The target was a UPF0033 domain-containing protein from Pseudomonadota, possibly a single domain of it: MKIEINAEGLKCPEPIMLLHKAVRESQDGDLIELTATDKSTERDVEKFCNFLGHKLLEKKKSSKVLYFLVQKKVKNII

The starting design was an 85-residue minibinder: SRARLRRLIREVRDRLYREYRGSPSLKGIFRFLQEIMDEVLEDEDLNASKAVSLLEFIRNIMREQPGFSDDMVEFVEEKIREARQ

Structure prediction before any mutation:
């Protein structure tokens, strides 16, 4: 499943708070796309994925827009 | 050690709770920060890289919000330095 978040025009920490909410509402292995314009979002997403164990699959930068593709961690407990 | 890293994160969580619970201007950010710290503390795979990333993330957010005191930001900076050791 893929979830899309448009956080363009939002400032820190709103883009990362939206990402967190989407991850909490998603299932393991779901894909979340985030677009943002606040430059701190790249640093925040990288750290967020690291400390919660999610995968940052793609990171793209245009002149004004940052794009992230995040995959929610899959727990190996069945 | 994982116990040491967990203690550093708990110290930040507990101080944030004591000093900022009930803050009307920071309520959403406070709750968000509390939630992510609790989630990391439940992670059995916590290591130094994750702890440093979490603490730096918190410090960066606090620096951009006018309601957090300089003393609180410095406290988190101290925990970052300890986590790197």
């Amino acid at each position: 499943m893929k979830i899309e978040i448009n956080a363009e025009g939002l400032k820190c920490p709103e883009p990362i708070m939206l990402l967190h909410k989407a991850v909490r509402e998603s299932q393991d292995g779901d894909l979340i796309e985030l677009t943002a314009t606040d430059k701190s979002t790249e640093r925040d997403v990288e750290k967020f994925c690291n400390f919660l164990g999610h995968k940052l699959l793609e990171k793209k930068k245009s002149s004004k827009v940052l794009y992230f593709l995040v995959q929610k961690k899959v727990k190996n407990i069945i | 050690s994982r116990a040491r890293l967990r203690r550093l994160i708990r110290e930040v969580r507990d101080r944030l709770y004591r000093e900022y619970r009930g803050s009307p201007s920071l309520k959403g950010i406070f709750r968000f920060l509390q939630e992510i710290m609790d989630e990391v503390l439940e992670d059995e795979d916590l290591n130094a890289s994750k702890a440093v990333s979490l603490l730096e993330f918190i410090r960066n957010i606090m620096r951009e919000q006018p309601g957090f005191s300089d003393d609180m930001v410095e406290f988190v900076e101290e925990k970052i330095r300890e986590a790197r050791q």

The site on the target was largely helical, with a hydrophobic stretch formed by Pro13, Ile16, Met17 and Phe51 and polar residues including His20, Arg24, Arg43, Lys47 and Asn50. The binder met it with its second and third helices. Binder Ile36, Val40, Lys50, Ser53, Leu54 and Phe57 gathered around target Phe51, while binder Ile29, Ile61, Glu64 and Gln65 reached the target loop carrying Cys12 and Pro13.

Each candidate was made from, and compared with, the best design so far, termed the baseline. All structures and binding effects were computed rather than measured, and may be mistaken.

## Candidate 1: Phe57Trp

With Phe57Trp, the binder was predicted to bind far less avidly. In helix 3, Phe57 had lain against target Ile16, Asp44, Lys47 and Phe51. Tryptophan reached the same residues, now hydrogen-bonding to Asp44, and binder Ile36 gained target Phe48. However, binder Ser49 and Ser53 lost their hydrogen bonds to target Asn50, and binder Lys50 left Phe51, suggesting that the larger ring displaced its neighbours.

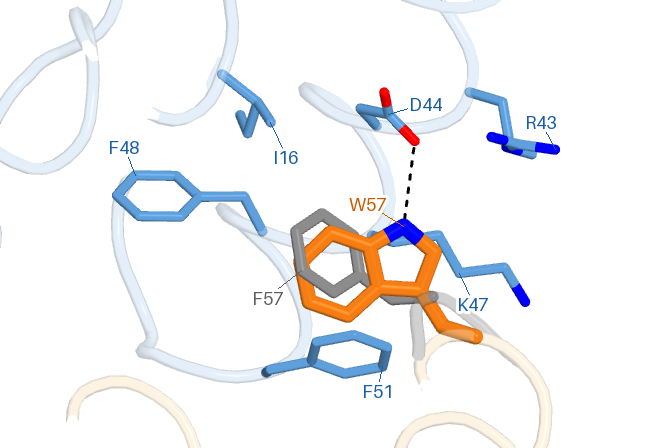
Phe57Trp, with the old side chain gray, the new one orange and target residues, including Ile16, Asp44 and Phe51, blue. Each close-up shows one of several predicted models, with close polar atoms joined by dashes; some don't hold up in repeat predictions, and the text doesn't count them.

## Candidate 2: Gln65Ala

Carrying Gln65Ala, the modelled complex appeared less stable than the baseline. This loop glutamine had hydrogen-bonded to the backbone of target Cys12. Alanine, lacking the amide, made no lasting contact, which probably explained the decline.

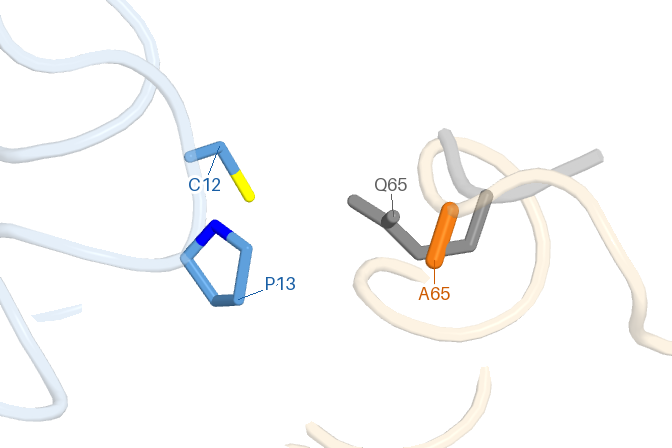
Gln65Ala beside target Cys12 and Pro13.

## Candidate 3: Leu54Lys/Asn60Ser

Incorporating Leu54Lys/Asn60Ser was expected to reduce affinity sharply. Binder Leu54 had touched target Phe51, and binder Asn60 target Arg43, but the candidate could not be placed reliably. A charge beside the aromatic ring was a plausible cause, although the substitutions were not separated.

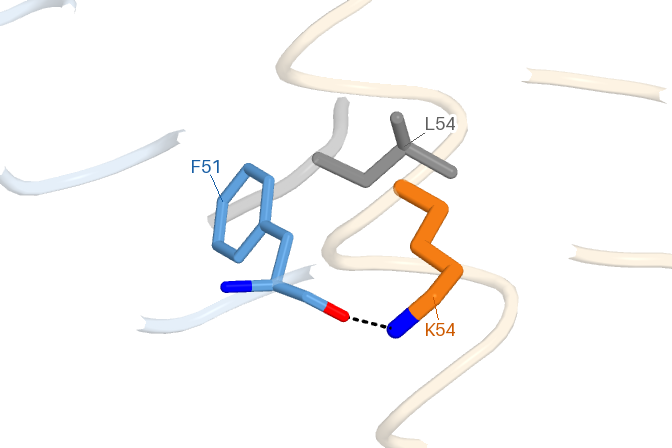
Leu54Lys with target Phe51.

## Candidate 4: Glu39Asn

With Glu39Asn introduced, the computed affinity fell. Glu39, in helix 2, had hydrogen-bonded to target His20. The binder now sat differently, with Asn39 against target Cys12, so the shorter, neutral side chain may have been unable to hold the original arrangement.

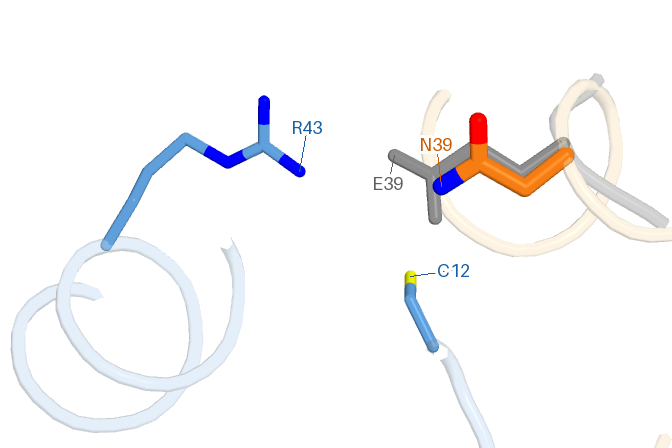
Glu39Asn near target Cys12 and Arg43, with the old binder superimposed on the new pose.

## Candidate 5: Ile29Leu/Glu56Leu

With Ile29Leu/Glu56Leu in place, the target was predicted to be engaged about as well as by the baseline, which was retained. Binder Ile29 had contacted target Pro13, and binder Glu56 had formed a salt bridge with target Lys47. In a changed orientation, Leu29 only grazed target Phe51 and Leu52, and Leu56 had no steady partner. These contacts did not explain the even result.

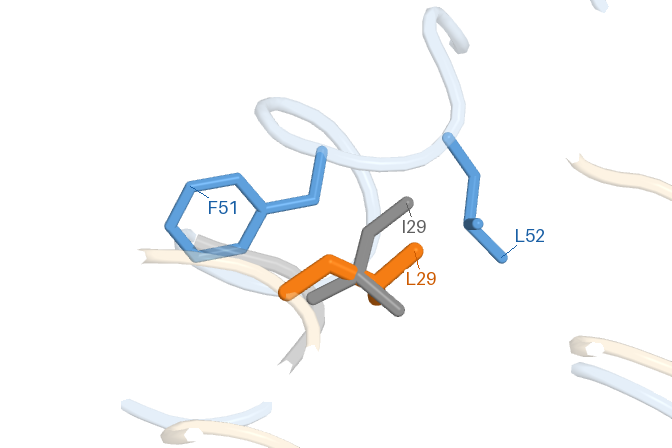
Ile29Leu near target Phe51 and Leu52, with the old binder superimposed on the new pose.

## Candidate 6: Glu56Trp

For Glu56Trp, predicted binding stayed about level, and the substitution was not kept. Tryptophan gave up the salt bridge to target Lys47 but still rested against that residue, while binder Ile36 gained target Phe48. The charge pair therefore seemed dispensable, perhaps because packing compensated.

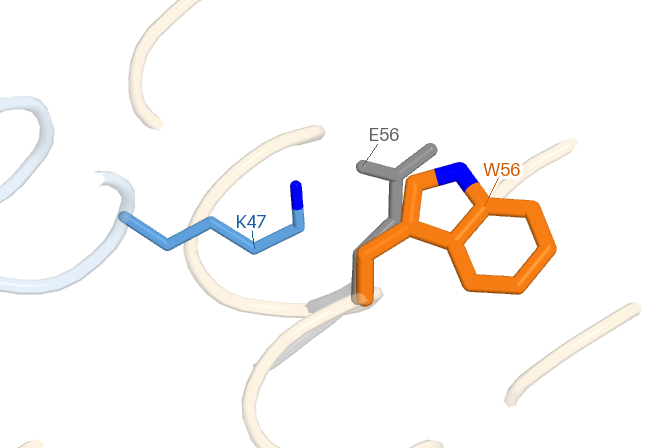
Glu56Trp beside target Lys47.

## Candidate 7: Ser53Leu

With Ser53Leu, the binder was expected to bind much less avidly. The small serine had fitted against target Lys47, Asn50 and Phe51, hydrogen-bonding to Asn50. Leucine instead met target Glu14 and Met17 in a different binding mode, possibly because the original niche could not accommodate it.

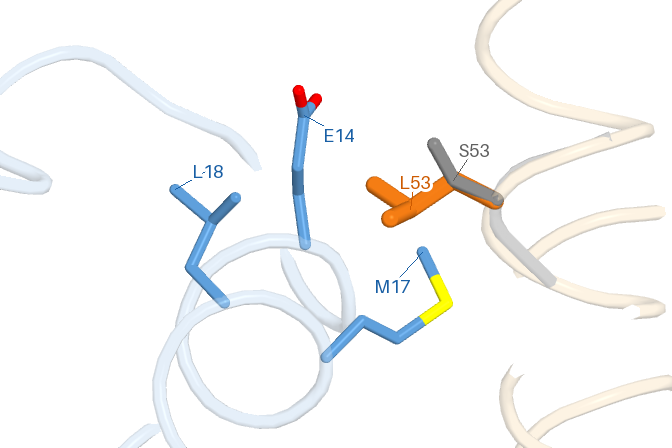
Ser53Leu near target Glu14, Met17 and Leu18, with the old binder superimposed on the new pose.

## Candidate 8: Val40Tyr

Carrying Val40Tyr, the computed complex appeared far less stable than the baseline. Valine had contacted target Phe51 from helix 2, whereas no dependable arrangement emerged with tyrosine. Its large ring may have crowded the cluster around Phe51.

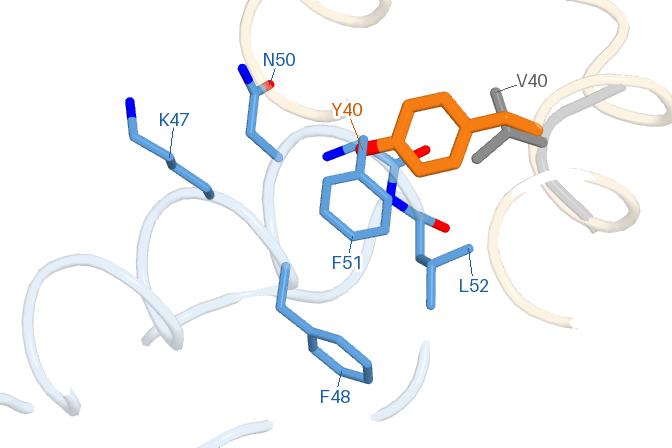
Val40Tyr overlaid on the earlier pose, near target Phe48, Phe51 and Leu52.

## Candidate 9: Val40Met/Leu54Ile

Incorporating Val40Met/Leu54Ile greatly reduced the predicted affinity. Both positions still touched target Phe51, and methionine also reached target Leu52. However, target Asn50 lost its hydrogen bond with binder Ser49 and its packing with binder Ser53. Hydrophobic character alone seemed insufficient here, although neither substitution could be blamed individually.

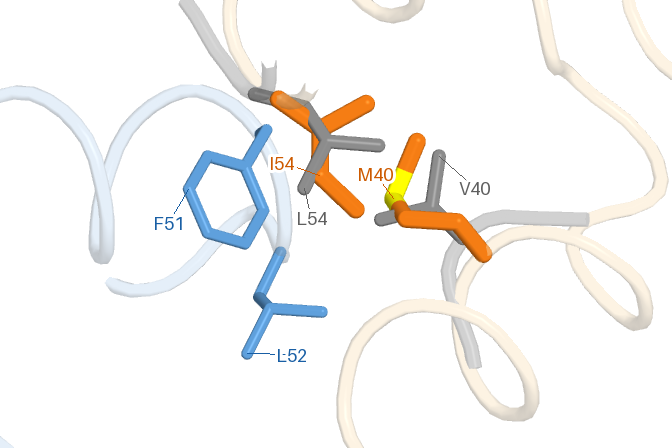
Val40Met/Leu54Ile beside target Phe51 and Leu52.

## Candidate 10: Phe57Lys

With Phe57Lys introduced, the modelled affinity fell steeply. The ring that had spanned target Ile16, Asp44, Lys47 and Phe51 was gone, and the binder's placement became uncertain. A flexible, charged chain presumably could not replace that broad nonpolar surface, even with an aspartate nearby.

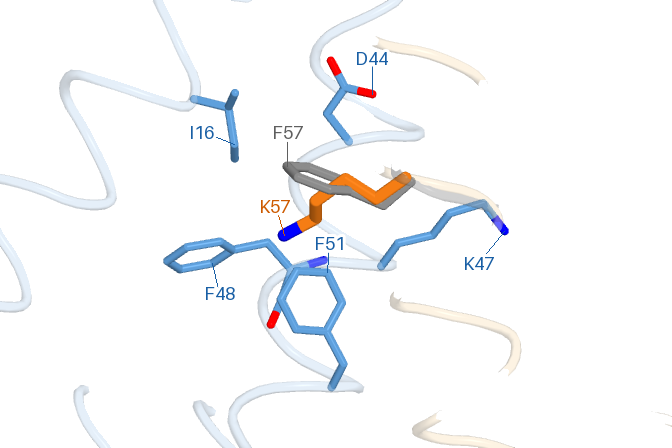
Phe57Lys overlaid on the earlier pose, near target Ile16, Asp44, Lys47 and Phe51.

## Candidate 11: Tyr17Glu/Leu54Ala

With Tyr17Glu/Leu54Ala in place, the target was predicted to be engaged better, and this candidate became the baseline. Position 17, in helix 1, had no steady target contact before or after. Ala54 kept leucine's contact with target Phe51, and binder Ile36 and Phe57 gained target Phe48, although target Asn50 lost its hydrogen bond with binder Ser49 and its packing with binder Ser53. The smaller residue may have let the helices settle closer, but a contribution from Glu17 could not be excluded.

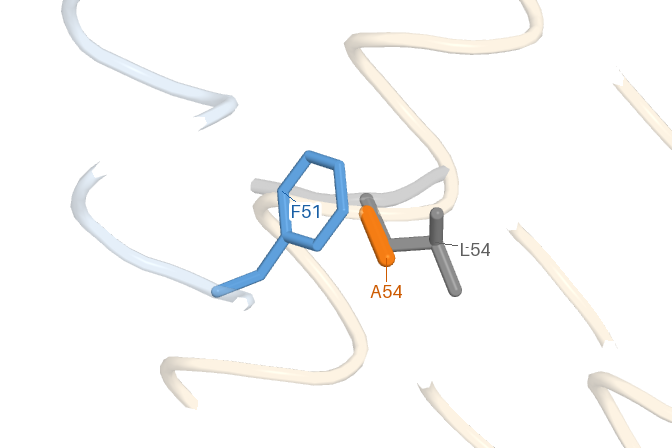
Leu54Ala beside target Phe51.

## Candidate 12: Ser53Phe/Gln65Val

For Ser53Phe/Gln65Val, predicted binding dropped far below the new baseline. Phe53 kept serine's contact with target Phe51 and also leaned on Asn50, while Val65 exchanged the hydrogen bond to target Cys12 for contact with Pro13. Binder Lys50 lost target Phe51, and binder Phe57 lost target Phe48. Both positions had been sensitive alone, so either could have contributed.

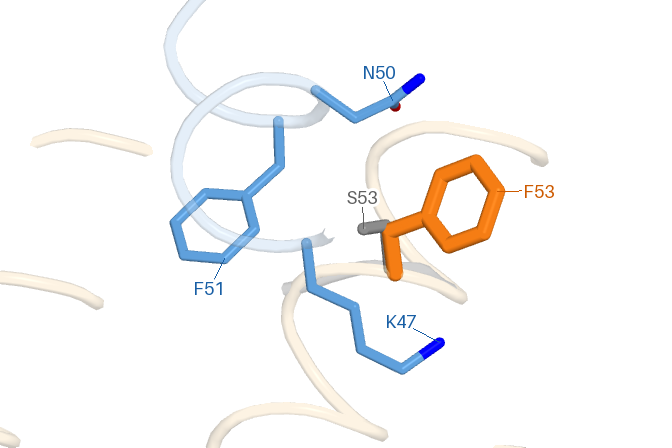
Ser53Phe beside target Lys47, Asn50 and Phe51.

## Candidate 13: Glu39Arg

With Glu39Arg, the binder was predicted to bind less avidly. In this baseline, Glu39 both hydrogen-bonded to target His20 and formed a salt bridge with target Arg24. Arginine lay against target Cys12 in an altered orientation. As with asparagine, losing the carboxylate seemed to unseat the binder.

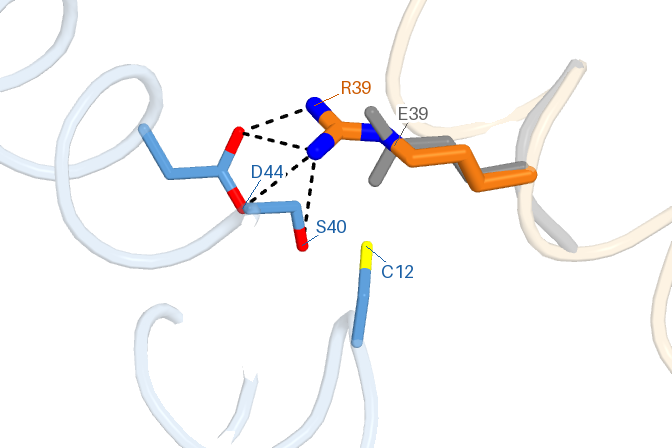
Glu39Arg near target Cys12, Ser40 and Asp44, with the old binder superimposed on the new pose.

## Candidate 14: Ile29Lys/Phe32Asp

Carrying Ile29Lys/Phe32Asp, the modelled complex appeared about as stable as the baseline, which was retained. Lys29 preserved the contact with target Pro13 and added a salt bridge to target Glu14. Asp32 kept target Met17 but lost phenylalanine's contacts with Ile16 and His20. Elsewhere, binder Leu33 and Ile36 gained target Met17 and binder Ser53 regained packing with target Asn50, while binder Glu35 left target His20 and Ile36 left target Phe48. Gains and losses may have cancelled.

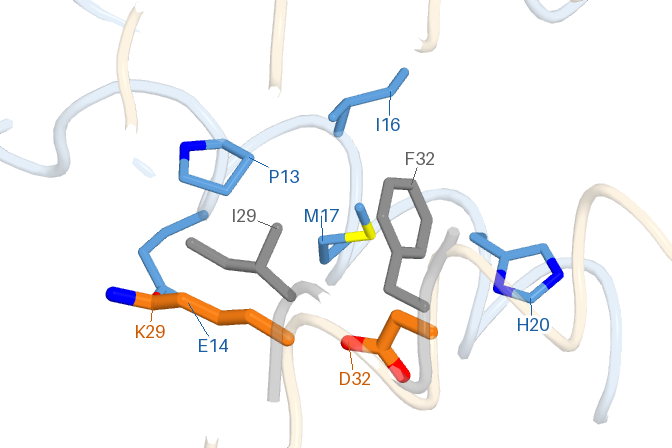
Ile29Lys/Phe32Asp beside target Pro13, Glu14, Ile16, Met17 and His20.

## Candidate 15: Glu39Asp/Phe57Leu

Incorporating Glu39Asp/Phe57Leu was expected to reduce affinity. Asp39 maintained both interactions with target His20 and Arg24. Leu57 retained target Asp44 and Phe51 but lost Ile16, Lys47 and Phe48. Added contacts from binder Ser49 and Ser53 around target Asn50 apparently did not compensate. The missing ring was the likelier cause, though it was not isolated.

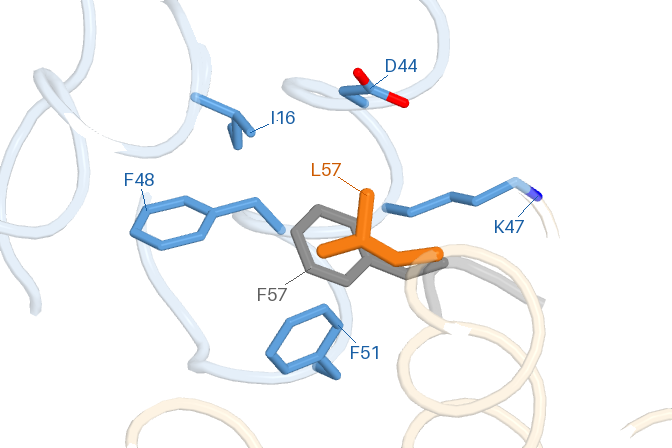
Phe57Leu among target Ile16, Asp44, Lys47, Phe48 and Phe51.

## Candidate 16: Arg21Gly

With Arg21Gly introduced, the predicted affinity rose, and the substitution joined the baseline. Neither residue at this binder loop position made lasting contact with the target, so the interface offered no explanation. Glycine may have eased the turn following helix 1.

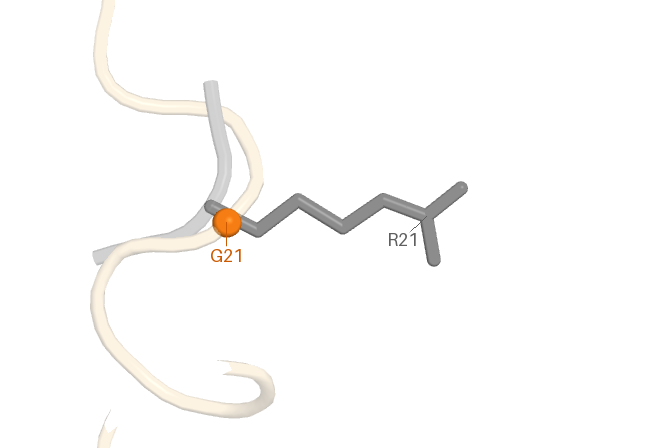
Arg21Gly, with no target residue close enough to be drawn.

## Candidate 17: Gly28Ile/Asp45Gly

With Gly28Ile/Asp45Gly in place, the target was predicted to be engaged about as well as by the baseline, and neither substitution was kept. In helix 2, Ile28 rested against target Met17, which glycine had only brushed. Binder loop position 45 had no steady target partner in either form. The added contact thus brought no evident net benefit.

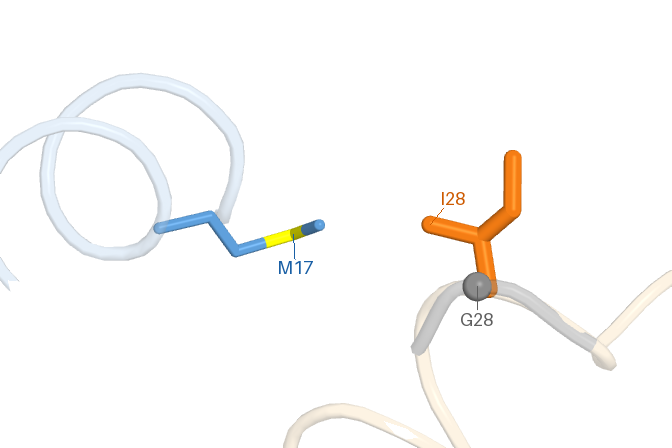
Gly28Ile beside target Met17.

## The final design and the target's preferences

The best design was candidate 16, carrying Tyr17Glu/Arg21Gly/Leu54Ala and predicted to bind far better than the starting design: SRARLRRLIREVRDRLEREYGGSPSLKGIFRFLQEIMDEVLEDEDLNASKAVSALEFIRNIMREQPGFSDDMVEFVEEKIREARQ

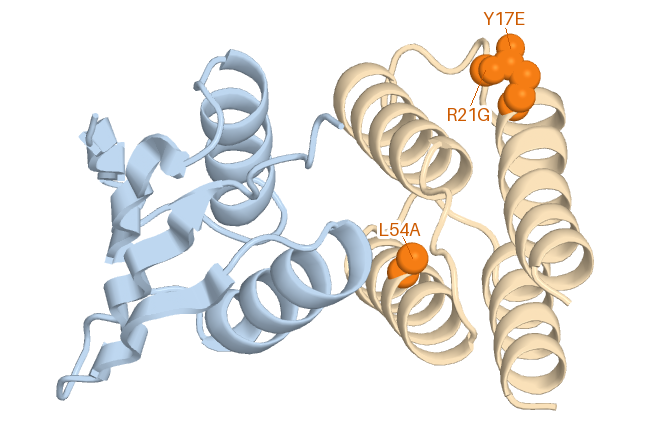
The final complex, with the target pale blue, the binder pale orange and side chains that differ from the start as orange spheres.

The predictions favored a closely fitted cluster around target Phe51 and Phe48, built from binder Ile36, Val40, Lys50, Ser53, Ala54 and Phe57. Phenylalanine suited position 57 better than tryptophan, lysine or, in a paired substitution, leucine. Compact residues were preferred around it: valine at 40, serine at 53 and alanine at 54, the last tested only alongside Glu17. Away from the interface, glycine was favored at binder position 21.

Among polar contacts, the predictions favored an acidic residue at binder position 39, facing target His20 and Arg24, and glutamine at 65, reaching the backbone of target Cys12. Binder position 56 tolerated change, as did 28, 29 and 32 within pairs, while the contacts of binder Glu35, Asn60, Ile61 and Glu64 went untested. The changes to avoid, on these predictions, were added bulk or charge around target Phe51, replacement of binder Phe57, and loss of the polar anchors at binder positions 39 and 65.